# Fitting a nanobody to a KTSC domain

How does one binder satisfy a surface that is oily in one place and charged right beside it? This site on a KTSC domain-containing protein from Acinetobacter combines a strand bearing isoleucines, a helix that mixes hydrophobic and charged side chains, and a loop with adjacent serines. Covering the oily parts is favorable, but any polar group buried along the way needs a replacement for the water it loses.

The target: MPLLTDTTISESMLVESLENDAITHIRIIPIEGKFSVYISLNWKDGESLLVTSKKQPRFWSSLDRLFRFITDKSTNSHKLQISITAKG

The starting nanobody: EVQLVESGGGLVQPGGSLTLSCAASGFTISDDGTAWYRQAPGKKRELVAYITSFGITVYMDSVKGRFTISRDNAKNSVYLQMNSLRAEDTAVYYCAKEYYSESLPKDDALYYWGQGTLVTVSS

Modelled complex:
Amino acid sequence: MPLLTDTTISESMLVESLENDAITHIRIIPIEGKFSVYISLNWKDGESLLVTSKKQPRFWSSLDRLFRFITDKSTNSHKLQISITAKG
Amino acid sequence: EVQLVESGGGLVQPGGSLTLSCAASGFTISDDGTAWYRQAPGKKRELVAYITSFGITVYMDSVKGRFTISRDNAKNSVYLQMNSLRAEDTAVYYCAKEYYSESLPKDDALYYWGQGTLVTVSS
């Protein structure tokens, strides 16, 4: 499972993972007025960075729209843990 | 005219509590998300807590369990309840409100900012 051992995750895989209740934690990192997203999956260790098709970090400037995207795709959003952390 | 006015800051001992308020005028506070940010001397401004237009809350890890963000739509206000305060919480606290215009890209937002309220945690 190559994507699963990588430190990145695509938007399509994120949507699939949300729809299948495979995400345990979403960590939001503020970066220069925007937000990047790290994902923890219930079947692997470590986190995966949400990236674009060009393997660049996927940035959001609106948390409201980010949270709406997550909740719209999730089949069980109350089990998700979402946190904001400083860049480590 | 759009305004955000913070209040409730002051000097408090470690372990103490404060409630910050952010009163909005010129728009409805629940239309978009609202954040509390803080800036300590010599540091970059950092997000502390956020509440979405639909009531989801999220916190910076260092304040989780000690701080609570809430919204009162009838008073058009957002609050930050700060408990178990520590010296490291000393900062100017800012209320920030997301807003959108039709000219912005789909996932983008602009922010209105208040003038800030100073919180000093010192014995």

Every structure and outcome here is a computer model's judgment of the interface, and none is measured. Residues are numbered sequentially along each chain, without an antibody numbering scheme. Each step changes the running best and is compared with it.

## The CDR2 loop and the end of CDR3

What happens when F54G strips a side chain from the binder's CDR2? Predicted affinity falls. F54 rests against F67 and R68 on the target's helix, whereas glycine makes no lasting contact. Binder K44 gains a salt bridge to target E32, and binder M60 reaches target A86, but these apparently cannot make up for the ring. The starting design remains the running best.

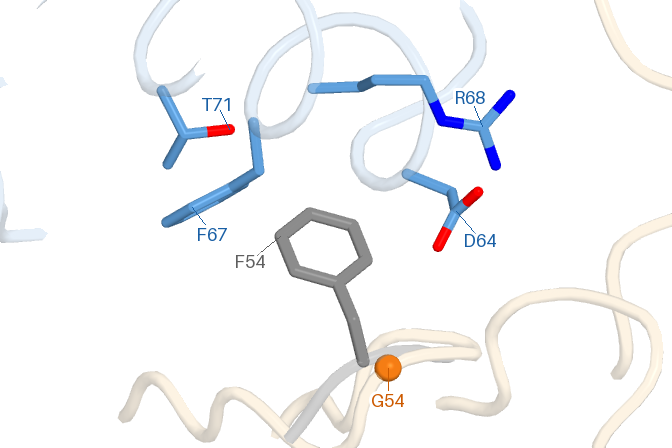
F54G near target D64, F67, R68 and T71, with the old side chain in gray, the new residue in orange and the target in blue. In every panel, a dashed line is a polar contact in that particular model; the discussion ignores those that don't recur across predictions.

How does the binder fare with Y111D, at the end of CDR3? It is predicted to bind far worse. The tyrosine hydrogen-bonds to the backbone of target S61, and with aspartate the model cannot place the binder reliably. A short, charged side chain probably replaces neither the reach nor the bulk of tyrosine, and Y111 stays.

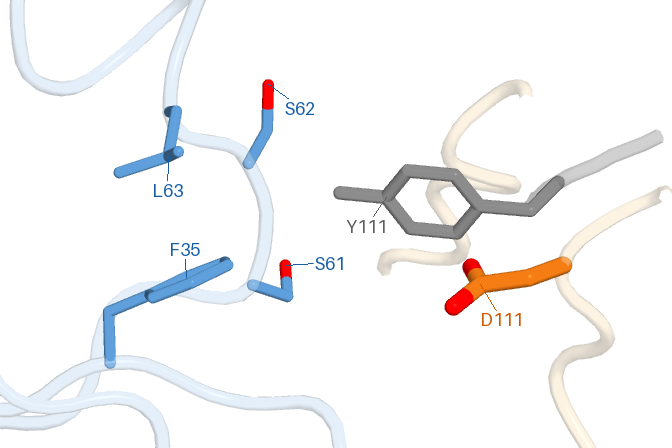
Y111D with target F35, S61, S62 and L63.

Can CDR2 take a positive charge through T52K? The change is predicted to impair binding severely and is dropped. T52 lies against target D64 and F67, so a lysine might seem well placed to pair with the aspartate. Yet no dependable binding arrangement emerges, perhaps because a space that fits threonine cannot hold so long a side chain.

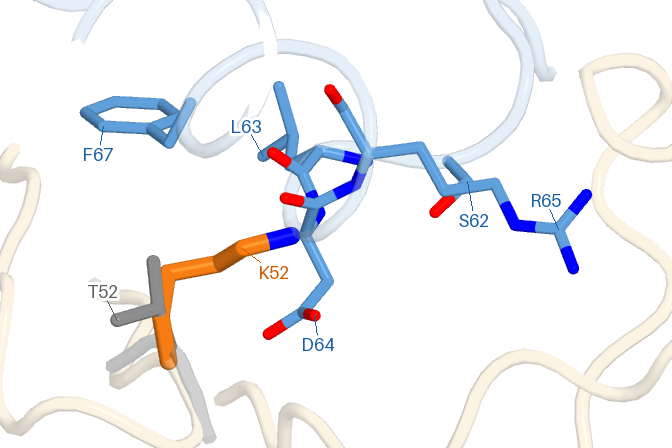
T52K laid onto the earlier design's pose, beside target S62, L63, D64, R65 and F67.

## The target's strand and helix

What if V58I in CDR2 comes together with P105S in CDR3? Predicted binding is improved, and both changes enter the running best. Like valine, the isoleucine nestles against target F67, I82, S83 and I84, and nearby binder M60 now meets target I84 and A86. Binder position 105 has no stable contact before or after. The extra carbon at 58 may fill the hydrophobic patch better, but losing a proline could also relax CDR3, so neither change can claim the credit.

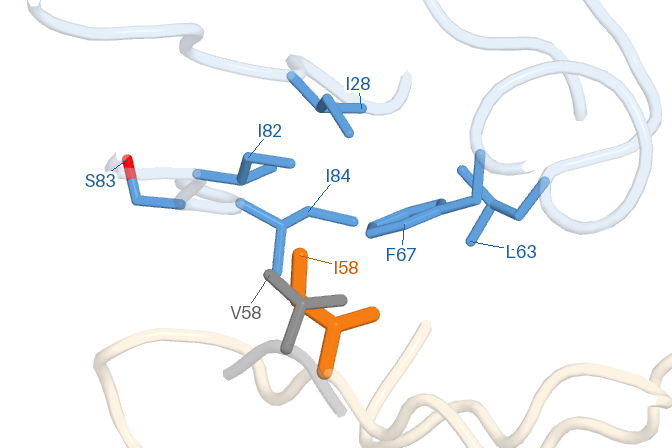
V58I among target I28, L63, F67, I82, S83 and I84.

Is one hydrophobic residue as good as another when CDR2 takes F54I? Predicted affinity falls sharply, so F54 stays. The ring's packing against target F67 and R68 gives way to a glancing contact with T71. Taken with the glycine result, this suggests that the position needs a broad, flat face, which can lie against both an aromatic ring and an arginine.

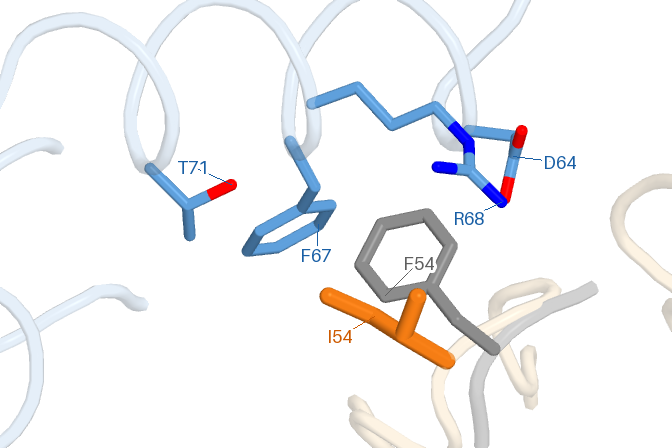
F54I with target D64, F67, R68 and T71.

## CDR3 and the target's serine loop

What does A109G do, removing a single methyl group from CDR3? Predicted binding is reduced, and alanine is kept. A109 hydrogen-bonds through its backbone to target S61 and sits against S62, while glycine only grazes S61. Binder E98 gains a bond to the backbone of target D64, but the more flexible glycine may leave this stretch of the loop less well positioned.

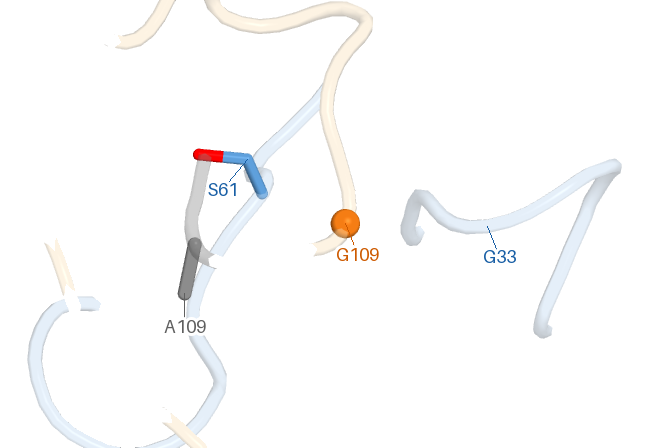
A109G near target G33 and S61, with the old binder laid onto the new pose.

And if D107S takes a negative charge out of CDR3? Predicted binding is essentially unchanged, and the running best keeps D107. The salt bridge to target R58 becomes a hydrogen bond, while the packing against target W60 and the backbone pairing with S61 and S62 survive. The charge itself therefore seems dispensable.

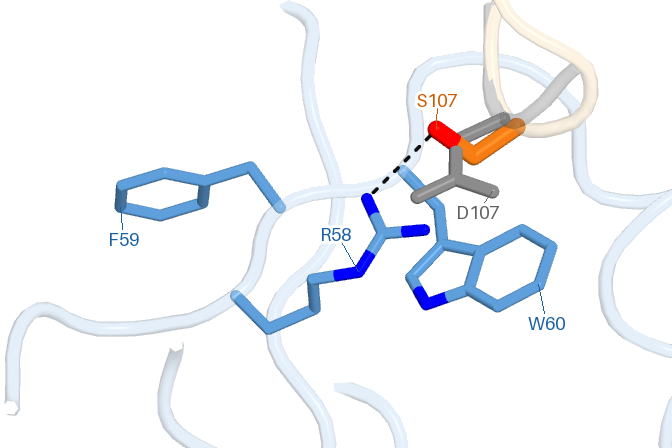
D107S beside target R58, F59 and W60.

Suppose the same position turns hydrophobic, with D107I? This variant is predicted to bind much worse and is set aside. The salt bridge, the packing and the backbone pairing all disappear, leaving isoleucine just brushing target S61. Since serine is tolerated, lost charge is an unlikely cause. A branched, oily side chain more probably fits poorly in these polar surroundings.

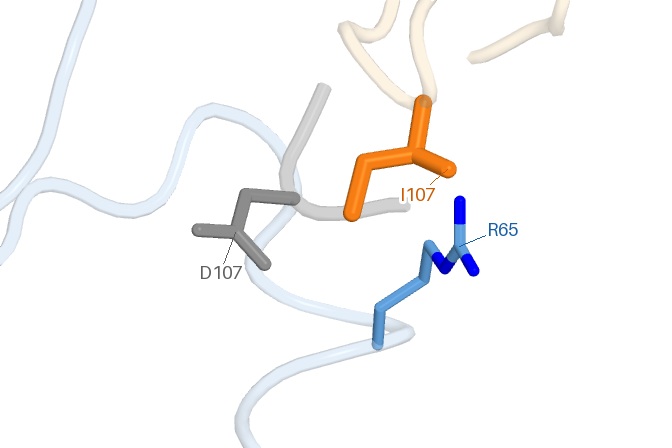
D107I near target R65, with the old binder laid onto the new pose.

## Both loops around the target's helix

What comes of pairing I58Y in CDR2 with Y100H in CDR3? Together they are predicted to impair binding greatly, and neither is kept. Y58 retains the isoleucine's partners and adds a hydrogen bond to the backbone of target I84, while H100 still lies against target R65 and now bonds to it too. Other contacts shift: binder Y50 and E98 gain some, but binder T52, I56 and M60 lose their packing against target D64, F67 and I84, respectively. The new bonds may come at the cost of overall fit, though either change could be responsible.

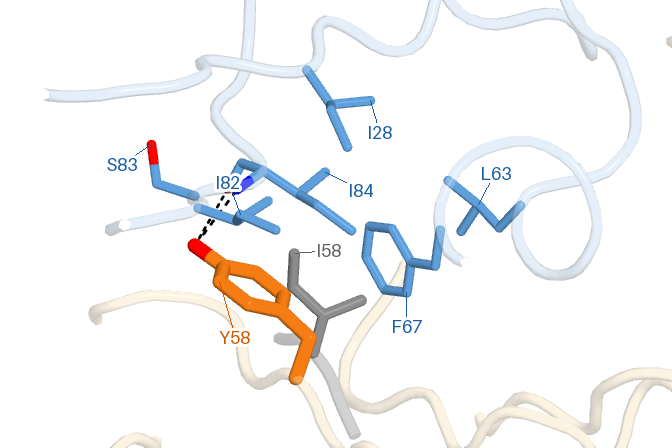
I58Y among target I28, L63, F67, I82, S83 and I84.

How does CDR2 respond when Y50R trades a ring for a charge? Predicted affinity falls steeply, and the change is discarded. Y50 leans on target L63 and hydrogen-bonds to the backbone of D64. The arginine variant has no trustworthy placement, so we can only infer that a charged group is a poor neighbor for the leucine.

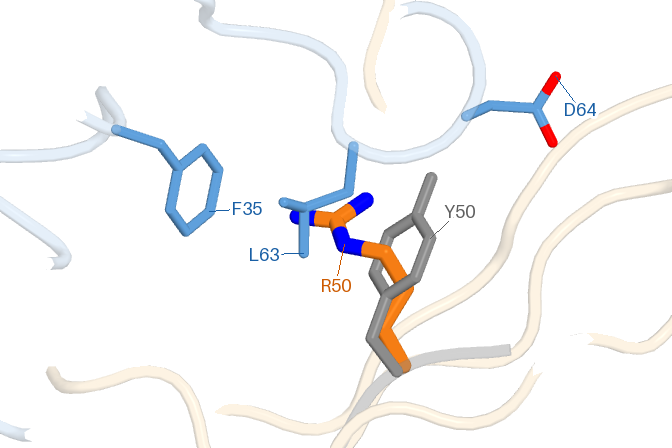
Y50R laid onto the earlier design's pose, with target F35, L63 and D64.

What about reversing a charge in CDR3, with E98R? Predicted binding is greatly reduced, so E98 stays. The glutamate touches target S62 and hydrogen-bonds to both that serine and the backbone of L63. With arginine, the model settles on no convincing complex. Although the acidic target D64 is nearby, arginine is a bulky hydrogen-bond donor, and this spot appears to call for an acceptor.

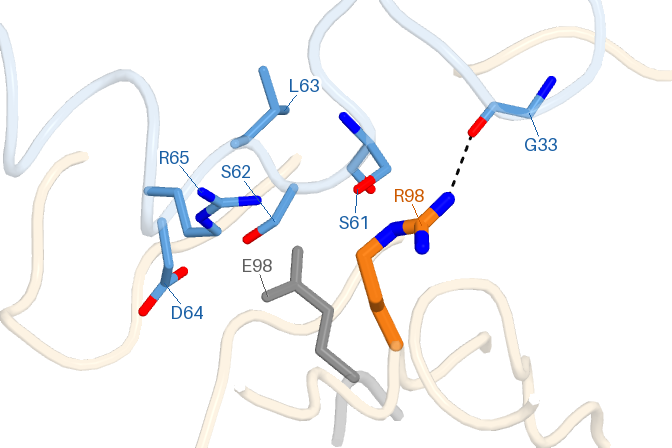
E98R with target G33 and the stretch from S61 to R65.

How does arginine fare in CDR2, as T52R? The binder is predicted to bind far worse, and threonine is retained. The snug contact of T52 with target D64 and F67 gives way to a complex too uncertain to interpret. Lysine and arginine thus agree, although they cannot tell us whether length or charge is the obstacle.

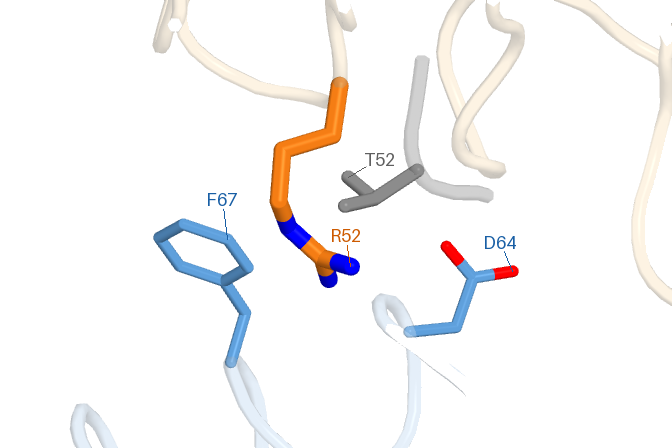
T52R beside target D64 and F67.

What follows when Y50F removes a hydroxyl from CDR2? Predicted affinity rises, and F50 joins the running best. The hydrogen bond to the backbone of target D64 goes, but the ring keeps its contact with L63 and now presses against D64 as well. Binder E98 picks up a bond to that backbone, despite sitting close to the like charge of D64, and binder D108 gains one to the backbone of target S61. Alongside the arginine result, this suggests that the ring is what matters, and that the hydroxyl may cost more to bury than its bond repays.

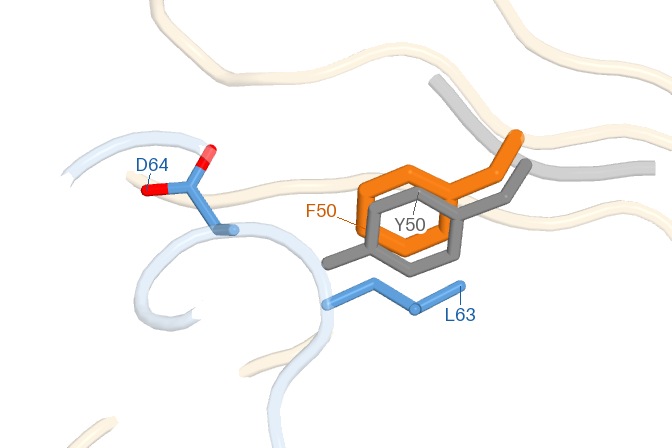
Y50F beside target L63 and D64.

## The aspartate pair in CDR3

With F50 in place, what does D107S do? Predicted binding again stays about level, and the change is not adopted. This time serine holds none of the aspartate's contacts with target R58, W60, S61 and S62. Binder K44 also loses its salt bridge to target E32, and binder D108 its bond to the S61 backbone. The contacts do not explain why so much can go at so little cost.

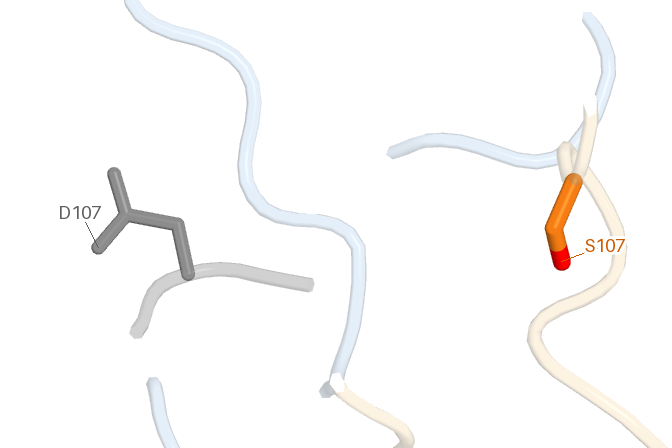
D107S with the old binder laid onto the new pose and no target residue close enough to draw.

What if its neighbor becomes proline, through D108P? The change is predicted to impair binding, so D108 remains. The aspartate rests on target S61 and hydrogen-bonds to its side chain and backbone, whereas proline scarcely reaches it. Binder D107 and A109 form other contacts with S61, but D107 loses its backbone pairing with that residue and its packing against target W60. Proline has no polar side chain to offer and may also distort the loop.

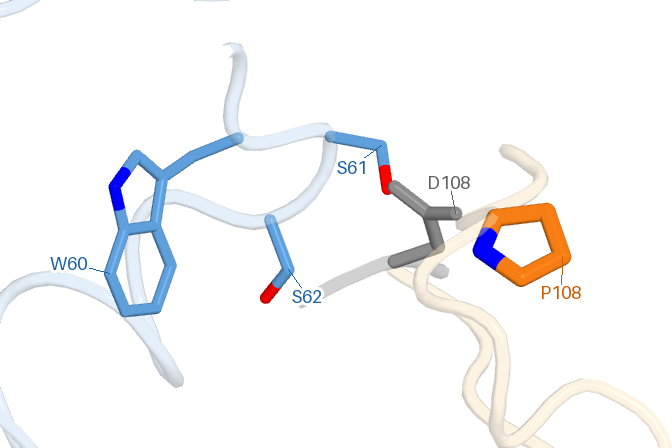
D108P with target W60, S61 and S62.

Where does D107H lead, putting an imidazole ring into CDR3? It is predicted to improve binding and becomes part of the running best. Histidine preserves the packing against target W60 and the backbone pairing with S61 and S62. In place of the salt bridge, it lies against target R58 and hydrogen-bonds to target E11. Binder K106 also forms a salt bridge with E11, while the one between binder K44 and target E32 is lost. A flat, polar ring plausibly suits this spot because it offers both a broad surface and hydrogen bonding, a combination that aspartate, serine and isoleucine lack.

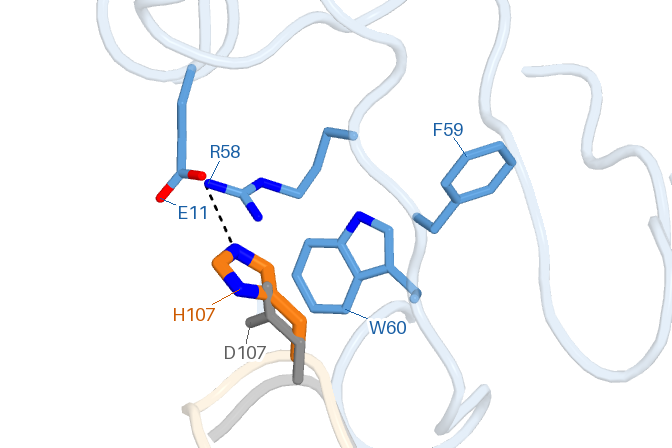
D107H with target E11, R58, F59 and W60.

## The whole interface

The best design overall carries Y50F, V58I, P105S and D107H. It is predicted to bind far better than the start, and its interface is modelled with confidence.

Its sequence: EVQLVESGGGLVQPGGSLTLSCAASGFTISDDGTAWYRQAPGKKRELVAFITSFGITIYMDSVKGRFTISRDNAKNSVYLQMNSLRAEDTAVYYCAKEYYSESLSKHDALYYWGQGTLVTVSS

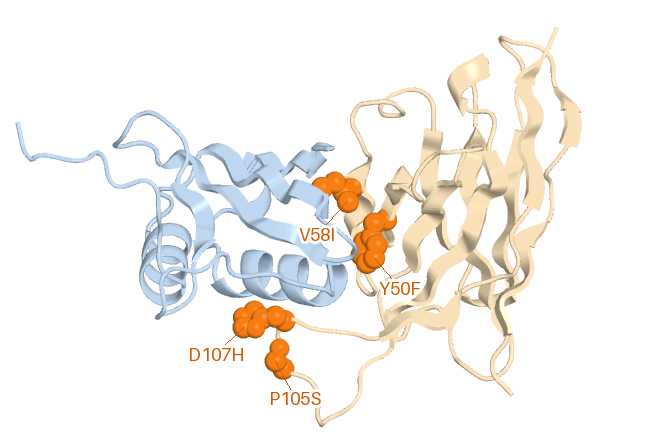
The final complex, with the target in pale blue, the binder in pale orange and the side chains that differ from the start as orange spheres.

So what does this target want from a binder? Over its helix and strand, the predictions favor a closely fitted, mostly hydrophobic surface: phenylalanines at binder positions 50 and 54, a compact threonine at 52, and an aliphatic residue at 58, though that position is only ever changed alongside another. Binder L47, I56 and M60 extend this surface, and S53 bonds to target D64 and R68, but no step tests them.

Along the target's serine loop, the predictions favor a CDR3 that supplies well-placed hydrogen bonds, from the side chains of E98, D108 and Y111 and from the backbones of A109 and residue 107. Position 107 tolerates small polar residues and does best with histidine among those tried.

The predictions argue against long, positive side chains at binder positions 50, 52 and 98, against giving up the ring at 54 or 111, and against isoleucine at 107, proline at 108 or glycine at 109. Across the site, they favor side chains that suit the local shape and polarity over those that merely add a hydrogen bond or a charge.